Nanobody design against a DUF3011 domain-containing protein

The target was a DUF3011 domain-containing protein from Xanthomonadales: MRCGVPEYWRGVRLVQQTSHAACVEGRSWGFDRAGIWVDKGCGGVFAAAGGWQPGPDWNRDFVVSCGSPQYRYYFCQVDVGARGRVLLQRQNSDSACVEGRTWGWNRAGIWVDKGCGAQFLVTRRW

The starting nanobody, numbered sequentially along its chain, was: QVQLVETGGGLVQPGGSLKLSCAASGSISRFVFMGWYRQAPGKQRELVATMIDGRAGISEDSVKGRFTISRDNAKNTVYLQMNSLKPEDTAVYYCNAAPRYSTGEEYWGQGTQVTVSS

A model of the two together, with the target as the first chain:
């Protein structure tokens, strides 16, 4: 039997055995890319080990739309990561999108101002 | 050049509370983003709570309802109120800030240790 876990879980620990049958890591339960598996009558409560960590697919490229409604400053929150970047992919607004003047970014997101609206390519890297 | 200094960490029992402070050497009104990150030993630094243009932003799911970010512009300080602390919250907590018109630049504090243990 297998249970899915959130993608950002990089490890799993057994918090409490709930079955009469022994829960032995590697023999009656374990963790792999498909999630948590249990066997031989093992049942228990499982949790992420060591807190949050990025999953194997966390480093990826994706597009975020961010616009400056009513010509006002707006910050579109997106996790770019420690080594990621943001590039202007396509301007959608009539107002110009100029990096450093009407848009920019940091690891926590993309800011736009003065009517800039665009699609931004985020190359997310932890 | 801006300096950020975190204080308020410490040892606390499960269920307890702590309030972290991040003091800036200049006006915090120039920052569009201020946030708290945390890093447990051997783990990547993860986002905890954010303040965007003076208002609370996205929080990490495991801390929603327990942690509250706030600021005091007169003291140039951002706070993280941490309630109902759990052992999983044990980490070094870092303050992070970015200017309104940043082009990849950001500022970090030195971190403050939070330990939640019986």
């Amino acid at each position: 039997m297998r249970c899915g876990v959130p993608e950002y879980w990089r490890g799993v620990r057994l918090v409490q055995q709930t079955s009469h049958a022994a829960c032995v890591e590697g023999r009656s339960w374990g963790f792999d890319r498909a999630g948590i598996w249990v066997d031989k009558g093992c049942g228990g409560v499982f949790a992420a080990a060591g807190g949050w960590q990025p999953g194997p697919d966390w480093n990826r490229d994706f597009v975020v739309s961010c616009g400056s409604p009513q010509y006002r400053y707006y910050f579109c929150q997106v996790d770019v990561g420690a080594r990621g970047r943001v590039l202007l992919q396509r301007q959608n607004s009539d107002s110009a999108c100029v990096e450093g003047r009407t848009w920019g970014w940091n690891r926590a997101g993309i800011w736009v101002d003065k009517g800039c609206g665009a699609q931004f390519l985020v190359t997310r890297r932890w | 050049q801006v300096q950020l200094v975190e204080t308020g960490g410490g040892l606390v029992q499960p269920g307890g509370s702590l309030k972290l402070s991040c003091a800036a050497s200049g006006s915090i009104s120039r920052f569009v983003f201020m946030g708290w990150y945390r890093q447990a030993p051997g783990k990547q630094r993860e986002l905890v709570a954010t303040m965007i243009d003076g208002r609370a932003g996205i929080s990490e799911d495991s801390v929603k309802g327990r942690f509250t970010i706030s600021r005091d512009n007169a003291k140039n300080t951002v706070y993280l109120q941490m309630n109902s602390l759990k052992p999983e919250d044990t980490a070094v907590y870092y303050c992070n800030a970015a200017p309104r018109y940043s082009t990849g630049e950001e500022y970090w504090g030195q971190g403050t240790q939070v330990t939640v243990s019986s």

Nothing was tested at the bench; all structures and outcomes here are a model's predictions.

Step 1 introduced T50V, I58Y and E105T into the starting nanobody, which served as the working design, and the variant underperformed in silico. In CDR2, binder T50 and I58 had both rested against target Q77 and hydrogen-bonded to it, I58 through the backbone, while binder E105 had only grazed target N106. The variant could not be placed reliably on the target. Valine has threonine's shape without its hydroxyl, so a lost bond to Q77 may have contributed.

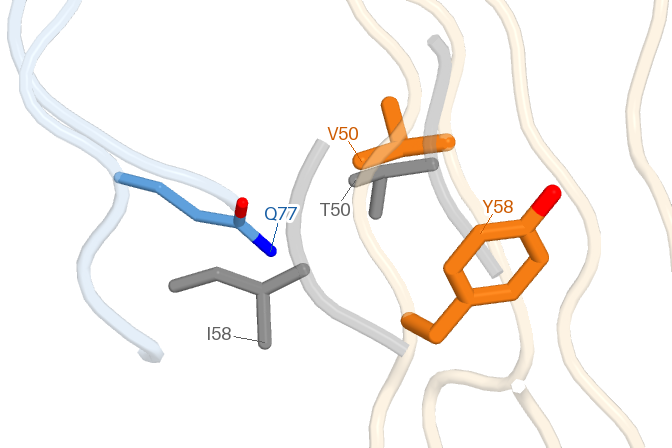
T50V and I58Y beside target Q77, overlaid on the earlier pose, with old side chains in gray, new ones in orange and target residues in blue. Only one of the repeated predictions is pictured each time, with dashes for its possible hydrogen bonds; some don't hold up in repeat predictions, and the text doesn't count them.

Step 2 combined V32L, I52V and I58L and came out behind in the prediction. Binder V32 had lain against target Y73 and F75, I52 against target F75 and Q77, and I58 against Q77. All three replacements stayed aliphatic, yet no dependable complex emerged, and the old contacts did not explain why.

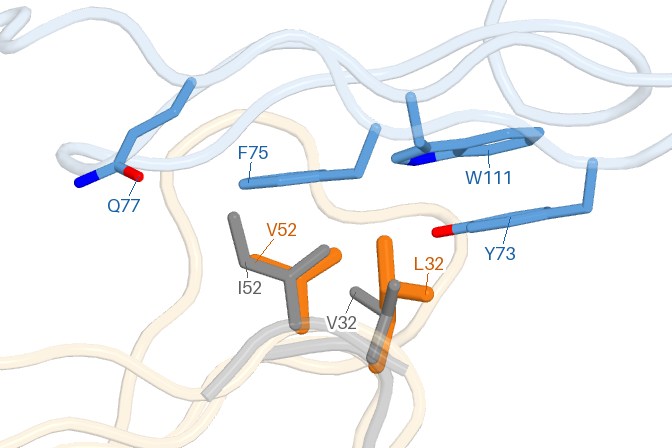
V32L and I52V on the earlier pose, near target Y73, F75, Q77 and W111.

With A98V, R100K and Y101G, step 3 underperformed the working design. In CDR3, binder A98 had touched target N106, and R100 had met target Y73 through packing and a backbone hydrogen bond. Binder Y101 had leaned on target Y73 and W111 while hydrogen-bonding to D113. The model found no convincing arrangement for the variant. Removing that ring was the most drastic change and a plausible cause, though it was not tested alone.

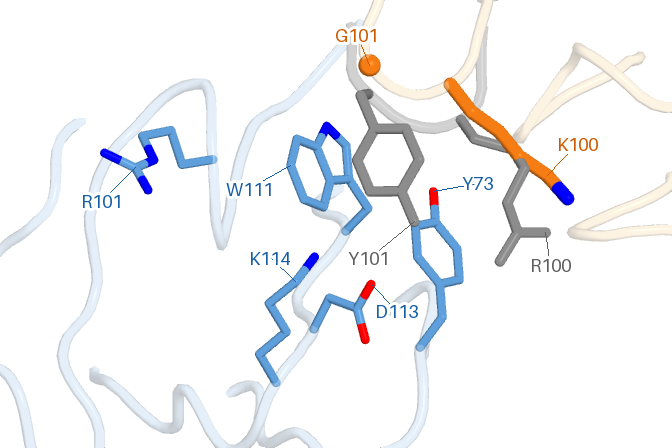
Y101G and R100K on the earlier pose, with target Y73, W111 and D113 among the residues shown.

Step 4 tried R100L, Y101N and E105S, and the prediction put it behind. Its placement was too uncertain to reveal new contacts. Asparagine at binder position 101 could still form hydrogen bonds, but it probably could not replace tyrosine's broad face against target Y73 and W111.

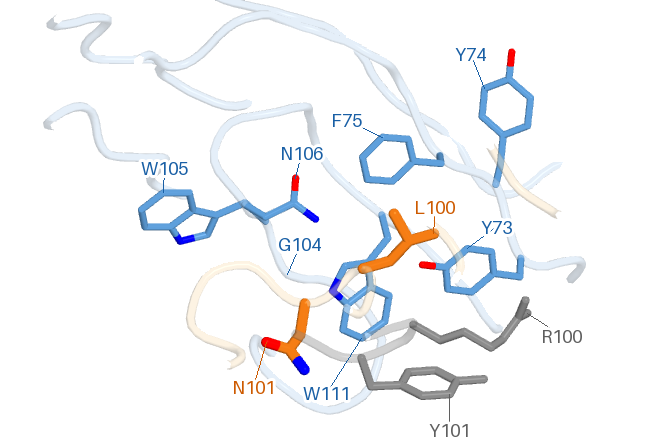
Y101N and R100L on the earlier pose, facing a target patch that includes Y73, F75 and W111.

G54D, G57S and R100Y made up step 5, which fared worse in silico. Binder G54 had had no lasting contact, G57 had just brushed target Q77, and R100 had engaged target Y73. No trustworthy pose was obtained. Glycine permits backbone shapes that other residues resist, so replacing two might have strained CDR2, but their effect could not be separated from that of R100Y.

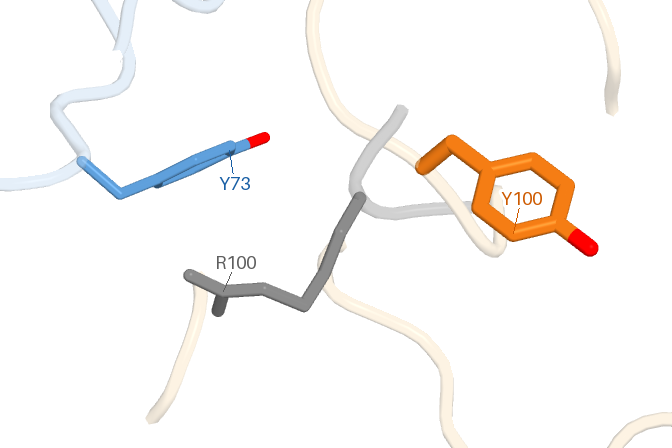
R100Y beside target Y73, overlaid on the earlier pose.

Step 6, carrying F33I, T50Y and G104L, trailed the working design in the prediction. Binder F33 had covered target A108, T50 had bonded to target Q77, and binder G104 had paired backbone to backbone with target W105. The variant had no well-defined position. Added bulk at 50 or 104 could have crowded these close approaches, and the ring at 33 was gone too.

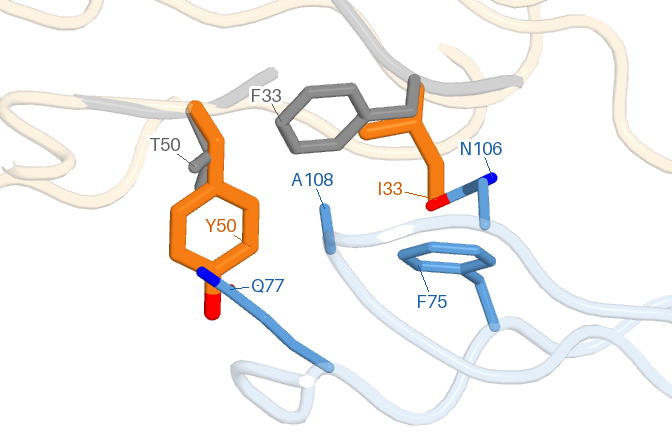
T50Y and F33I on the earlier pose, near target F75, Q77, N106 and A108.

Step 7 combined V32I, A98I and R100Y and came out far ahead in the prediction. Each position kept its partners: binder I32 sat against target Y73 and F75, I98 against target N106, and Y100 against Y73, though without the backbone bond R100 had made. The pose shifted. Binder Y101 gained backbone hydrogen bonds to target Y73 and W111, and framework L47 reached target D79. In exchange, binder Q44 left target P54, E46 left target W52, and binder G104 lost its bond to target W105. Larger aliphatic groups and an added ring may have fitted this aromatic surface more snugly, although no single mutation could be credited. All three were carried into the new working design.

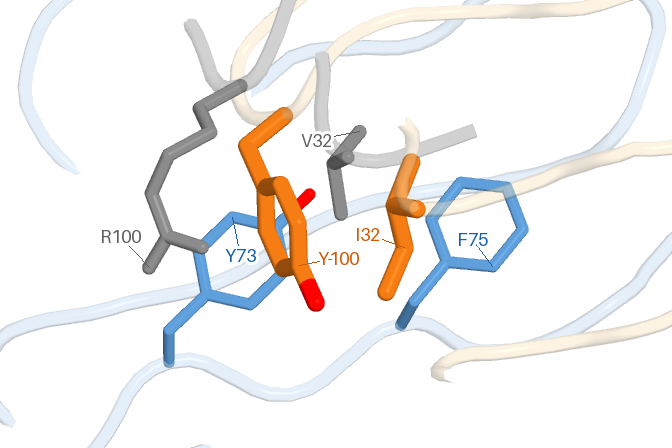
V32I and R100Y with target Y73 and F75.

Step 8 added F33Y, Y101V and T103S to that design and underperformed it by a wide margin. Binder F33 had been lying on target F75 and A108, Y101 had been packed against and bonded to target Y73, W111 and D113, and T103 had made only glancing contact. The model could not settle on a complex. A short, branched valine seemed unlikely to span the tyrosine's three partners.

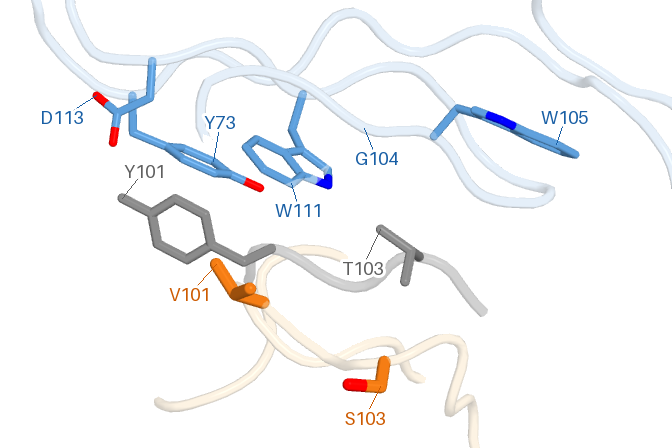
Y101V and T103S on the earlier pose, near target Y73, G104, W105, W111 and D113.

With I52V, A56P and Y101H, step 9 outperformed the working design in silico. Binder H101 retained the packing on target Y73 and W111, the backbone bond to Y73 and the hydrogen bond to D113, while giving up the backbone bond to W111 and the packing on D113. Histidine, like tyrosine, offers a flat ring with a polar edge, which suits aromatic residues beside a carboxylate. Binder V52 stayed on target Q77 but left F75, and position 56 had no persistent contact before or after. The contacts thus did not explain the gain; proline might have stiffened CDR2. This variant became the working design.

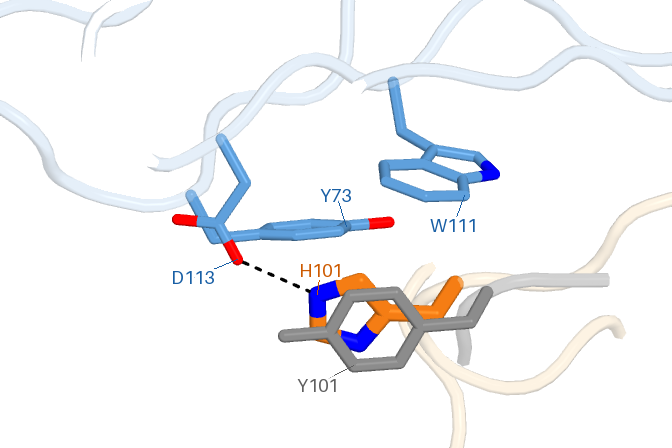
Y101H with target Y73, W111 and D113.

Step 10 tried T50V, Y100V and S102H and fell far behind in the prediction. Binder T50 had bonded to target Q77, Y100 had rested on target Y73, and S102 had formed backbone hydrogen bonds with target N106 and W111. No reliable pose remained. Besides the loss of a hydroxyl at 50 and a ring at 100, a larger residue at 102 may have kept the loop from lying close to the target's strands.

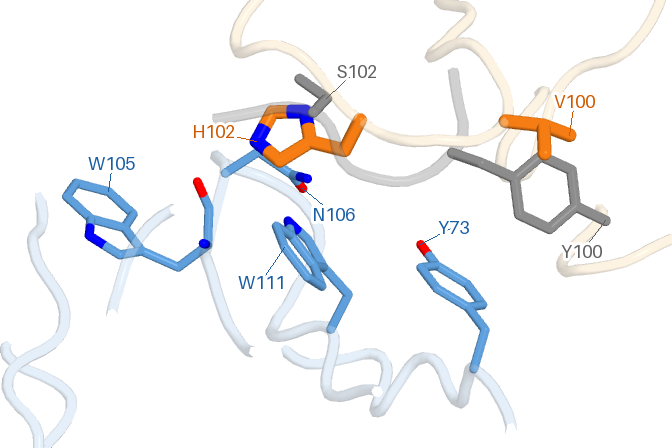
S102H and Y100V on the earlier pose, near target Y73, W105, N106 and W111.

R55Y, Y100H and T103D followed in step 11, which underperformed heavily. Binder R55 had had no regular partner, Y100 had touched target Y73, and T103 had skimmed target G104, W105 and W111. The variant's placement was unresolved. A charge beside two tryptophans, or a smaller and more polar ring at 100, could have been unfavorable.

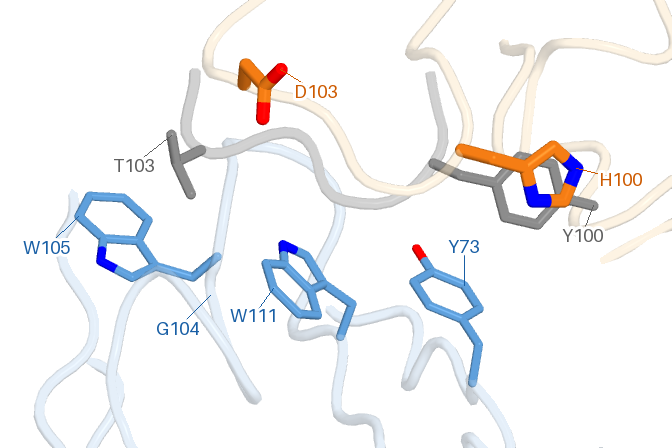
T103D and Y100H on the earlier pose, near target Y73, G104, W105 and W111.

Step 12 brought F33I, R55N and I98L, and the prediction placed it far below the working design. Binder F33 had bridged target F75 and A108, and I98 had pressed on target N106. With no credible complex to inspect, the missing ring at 33 and the altered branching at 98 were both possible causes.

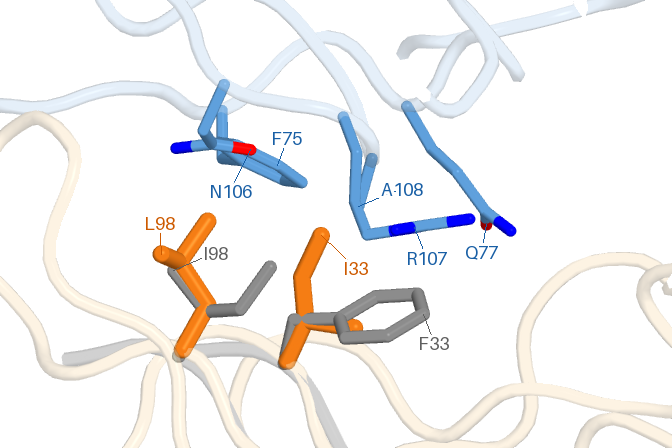
F33I and I98L on the earlier pose, near target F75, Q77, N106, R107 and A108.

In step 13, I32L, F33T and T103Y produced a large drop in silico. Binder I32 and F33 had together covered target Y73, F75 and A108, whereas T103 had scarcely reached the target. The model gave no firm pose. Reshaping and shrinking the hydrophobic pair in CDR1 may have spoiled its fit, and tyrosine may have lacked room at 103.

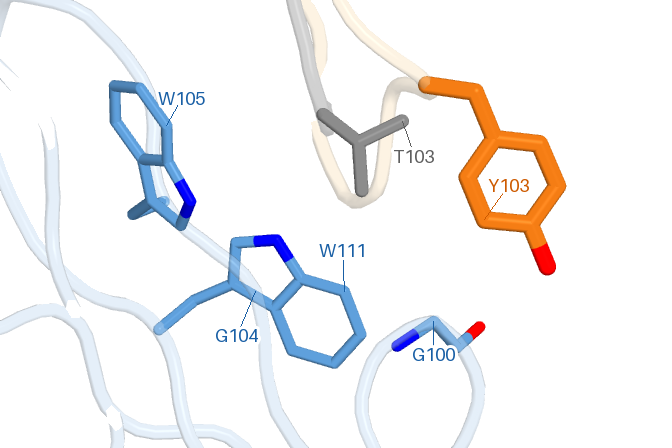
T103Y on the earlier pose, near target G100, G104, W105 and W111.

Step 14 made the mutations R55Q, G57T and N96Y and came out far behind. Binder R55 had made no steady contact, while G57 and N96 had only brushed target Q77 and R107, respectively. Such light contacts did not account for the variant's lack of a clear pose, although crowding by the larger side chains at 57 and 96 was conceivable.

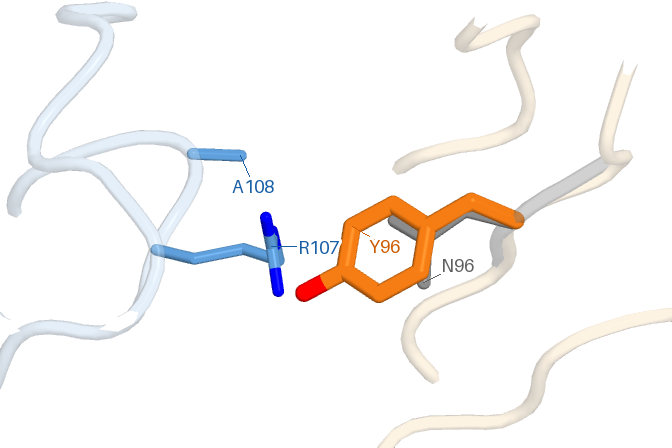
N96Y on the earlier pose, beside target R107 and A108.

Step 15, with I32V, G57D and S102L, greatly underperformed in silico. It trimmed the binder side chain facing target Y73 and F75, put a charge near target Q77, and enlarged the residue that had made backbone bonds with target N106 and W111. The variant could not be positioned with confidence, and any of the three changes could have contributed.

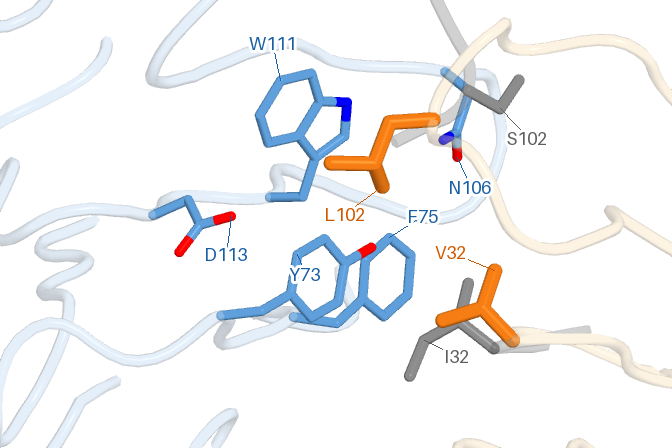
S102L and I32V on the earlier pose, near target Y73, F75, N106, W111 and D113.

Step 16 combined I32V, T50Y and E106D and lagged far behind in the prediction. The nanobody adopted a different pose. Where binder T50 had held target Q77, Y50 hydrogen-bonded to target D61 and packed against D61 and L121. Binder V32 merely grazed target R85, and D106 had no stable partner, whereas E106 had formed a salt bridge with target R107. Tyrosine may have been too large for the original site and aspartate too short, and the new contacts evidently did not compensate.

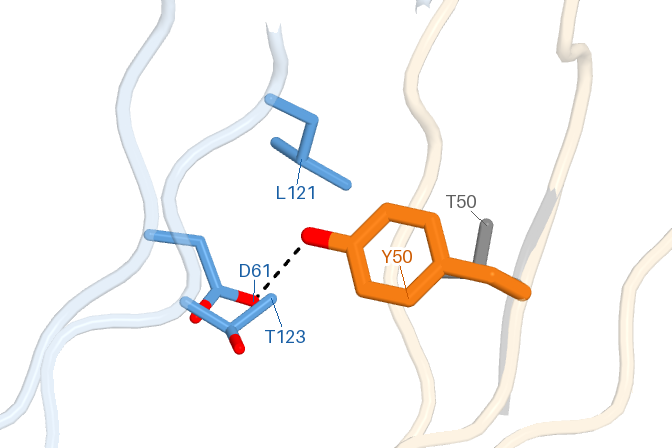
T50Y near target D61, L121 and T123, with the old binder overlaid on the new pose.

R55H, G57E and S102R went into step 17, which performed much worse in silico. Of the three binder residues, only S102 had been firmly engaged, through backbone bonds to target N106 and W111. No dependable structure resulted. As with histidine and leucine, arginine may have been too bulky there, although the glycine at 57 was also lost.

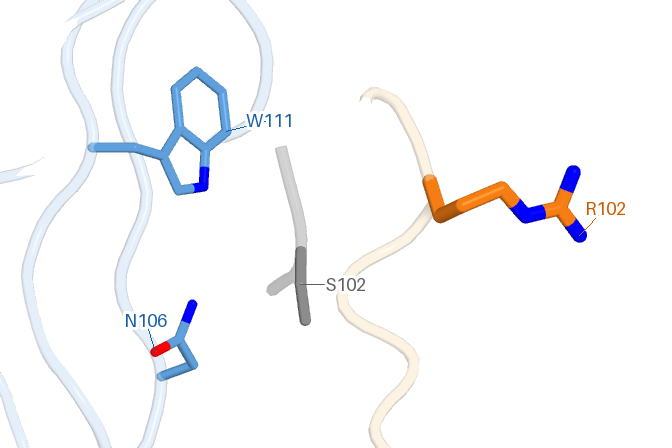
S102R on the earlier pose, beside target N106 and W111.

Step 18 tried F33K, T50S and I58T and came out a long way behind. Binder F33 had lain on target F75 and A108, T50 on target Q77, and I58 on target Q16 and Q77. The variant's pose was uncertain. Lysine brought a charge to a nonpolar patch, and both CDR2 mutations removed carbon next to Q77, so poorer packing was a reasonable inference even though serine kept a hydroxyl.

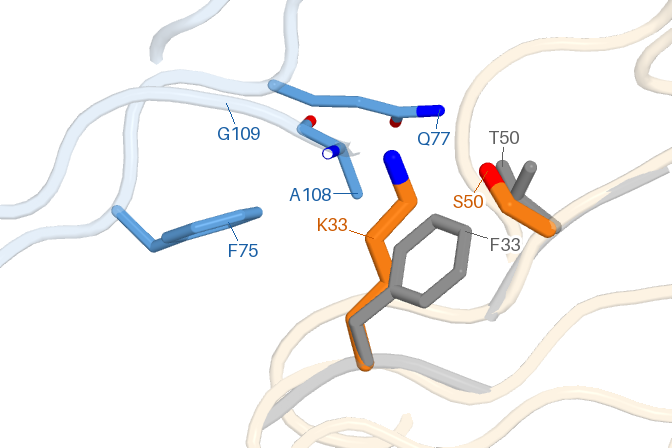
F33K and T50S on the earlier pose, near target F75, Q77, A108 and G109.

The best design was that of step 9, which carried V32I, I52V, A56P, A98I, R100Y and Y101H. It far outperformed the starting nanobody in silico, and its interface was modelled with confidence. Its sequence was: QVQLVETGGGLVQPGGSLKLSCAASGSISRFIFMGWYRQAPGKQRELVATMVDGRPGISEDSVKGRFTISRDNAKNTVYLQMNSLKPEDTAVYYCNAIPYHSTGEEYWGQGTQVTVSS

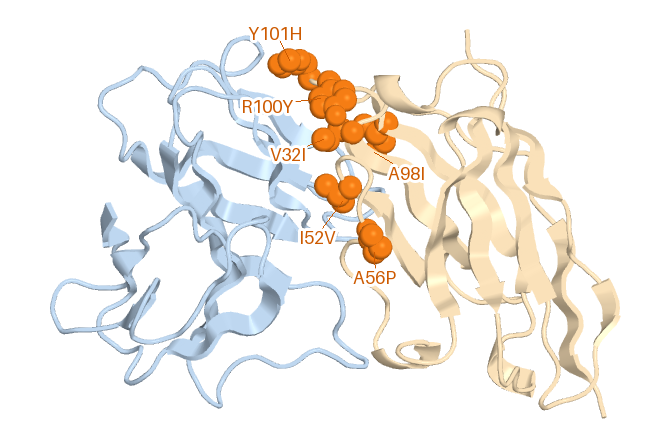
The whole final complex, with the target in pale blue, the binder in pale orange and the side chains that differ from the start as orange spheres.

The predictions favored a binder that covered the target's exposed aromatic residues and bonded to the polar groups around them. Target Y73, F75 and W111 were met by a branched hydrophobic residue at binder position 32, phenylalanine at 33, tyrosine at 100, and a ring at 101, histidine or tyrosine, that could also hydrogen-bond to target D113. Nearby, binder I98 packed against target N106, and a small serine at 102 made backbone bonds with target N106 and W111. Target Q77 was held by threonine at binder position 50 and aliphatic side chains at 52 and 58. Target R107 paired with the negative charge of binder E106 and lay against binder W108. The framework also contributed Q44 and E46 against target W126, and L47 against target D79.

The predictions disfavored variants that removed the ring at binder position 101, enlarged S102, or replaced F33, T50 or I58, even with similar residues. Variants altering binder R55, G57 or T103 also fell behind, so sparse contact was no assurance that a position was free to change. Because every step changed three residues at once, these preferences described combinations: R100Y and I52V each appeared in a losing variant before entering the best design.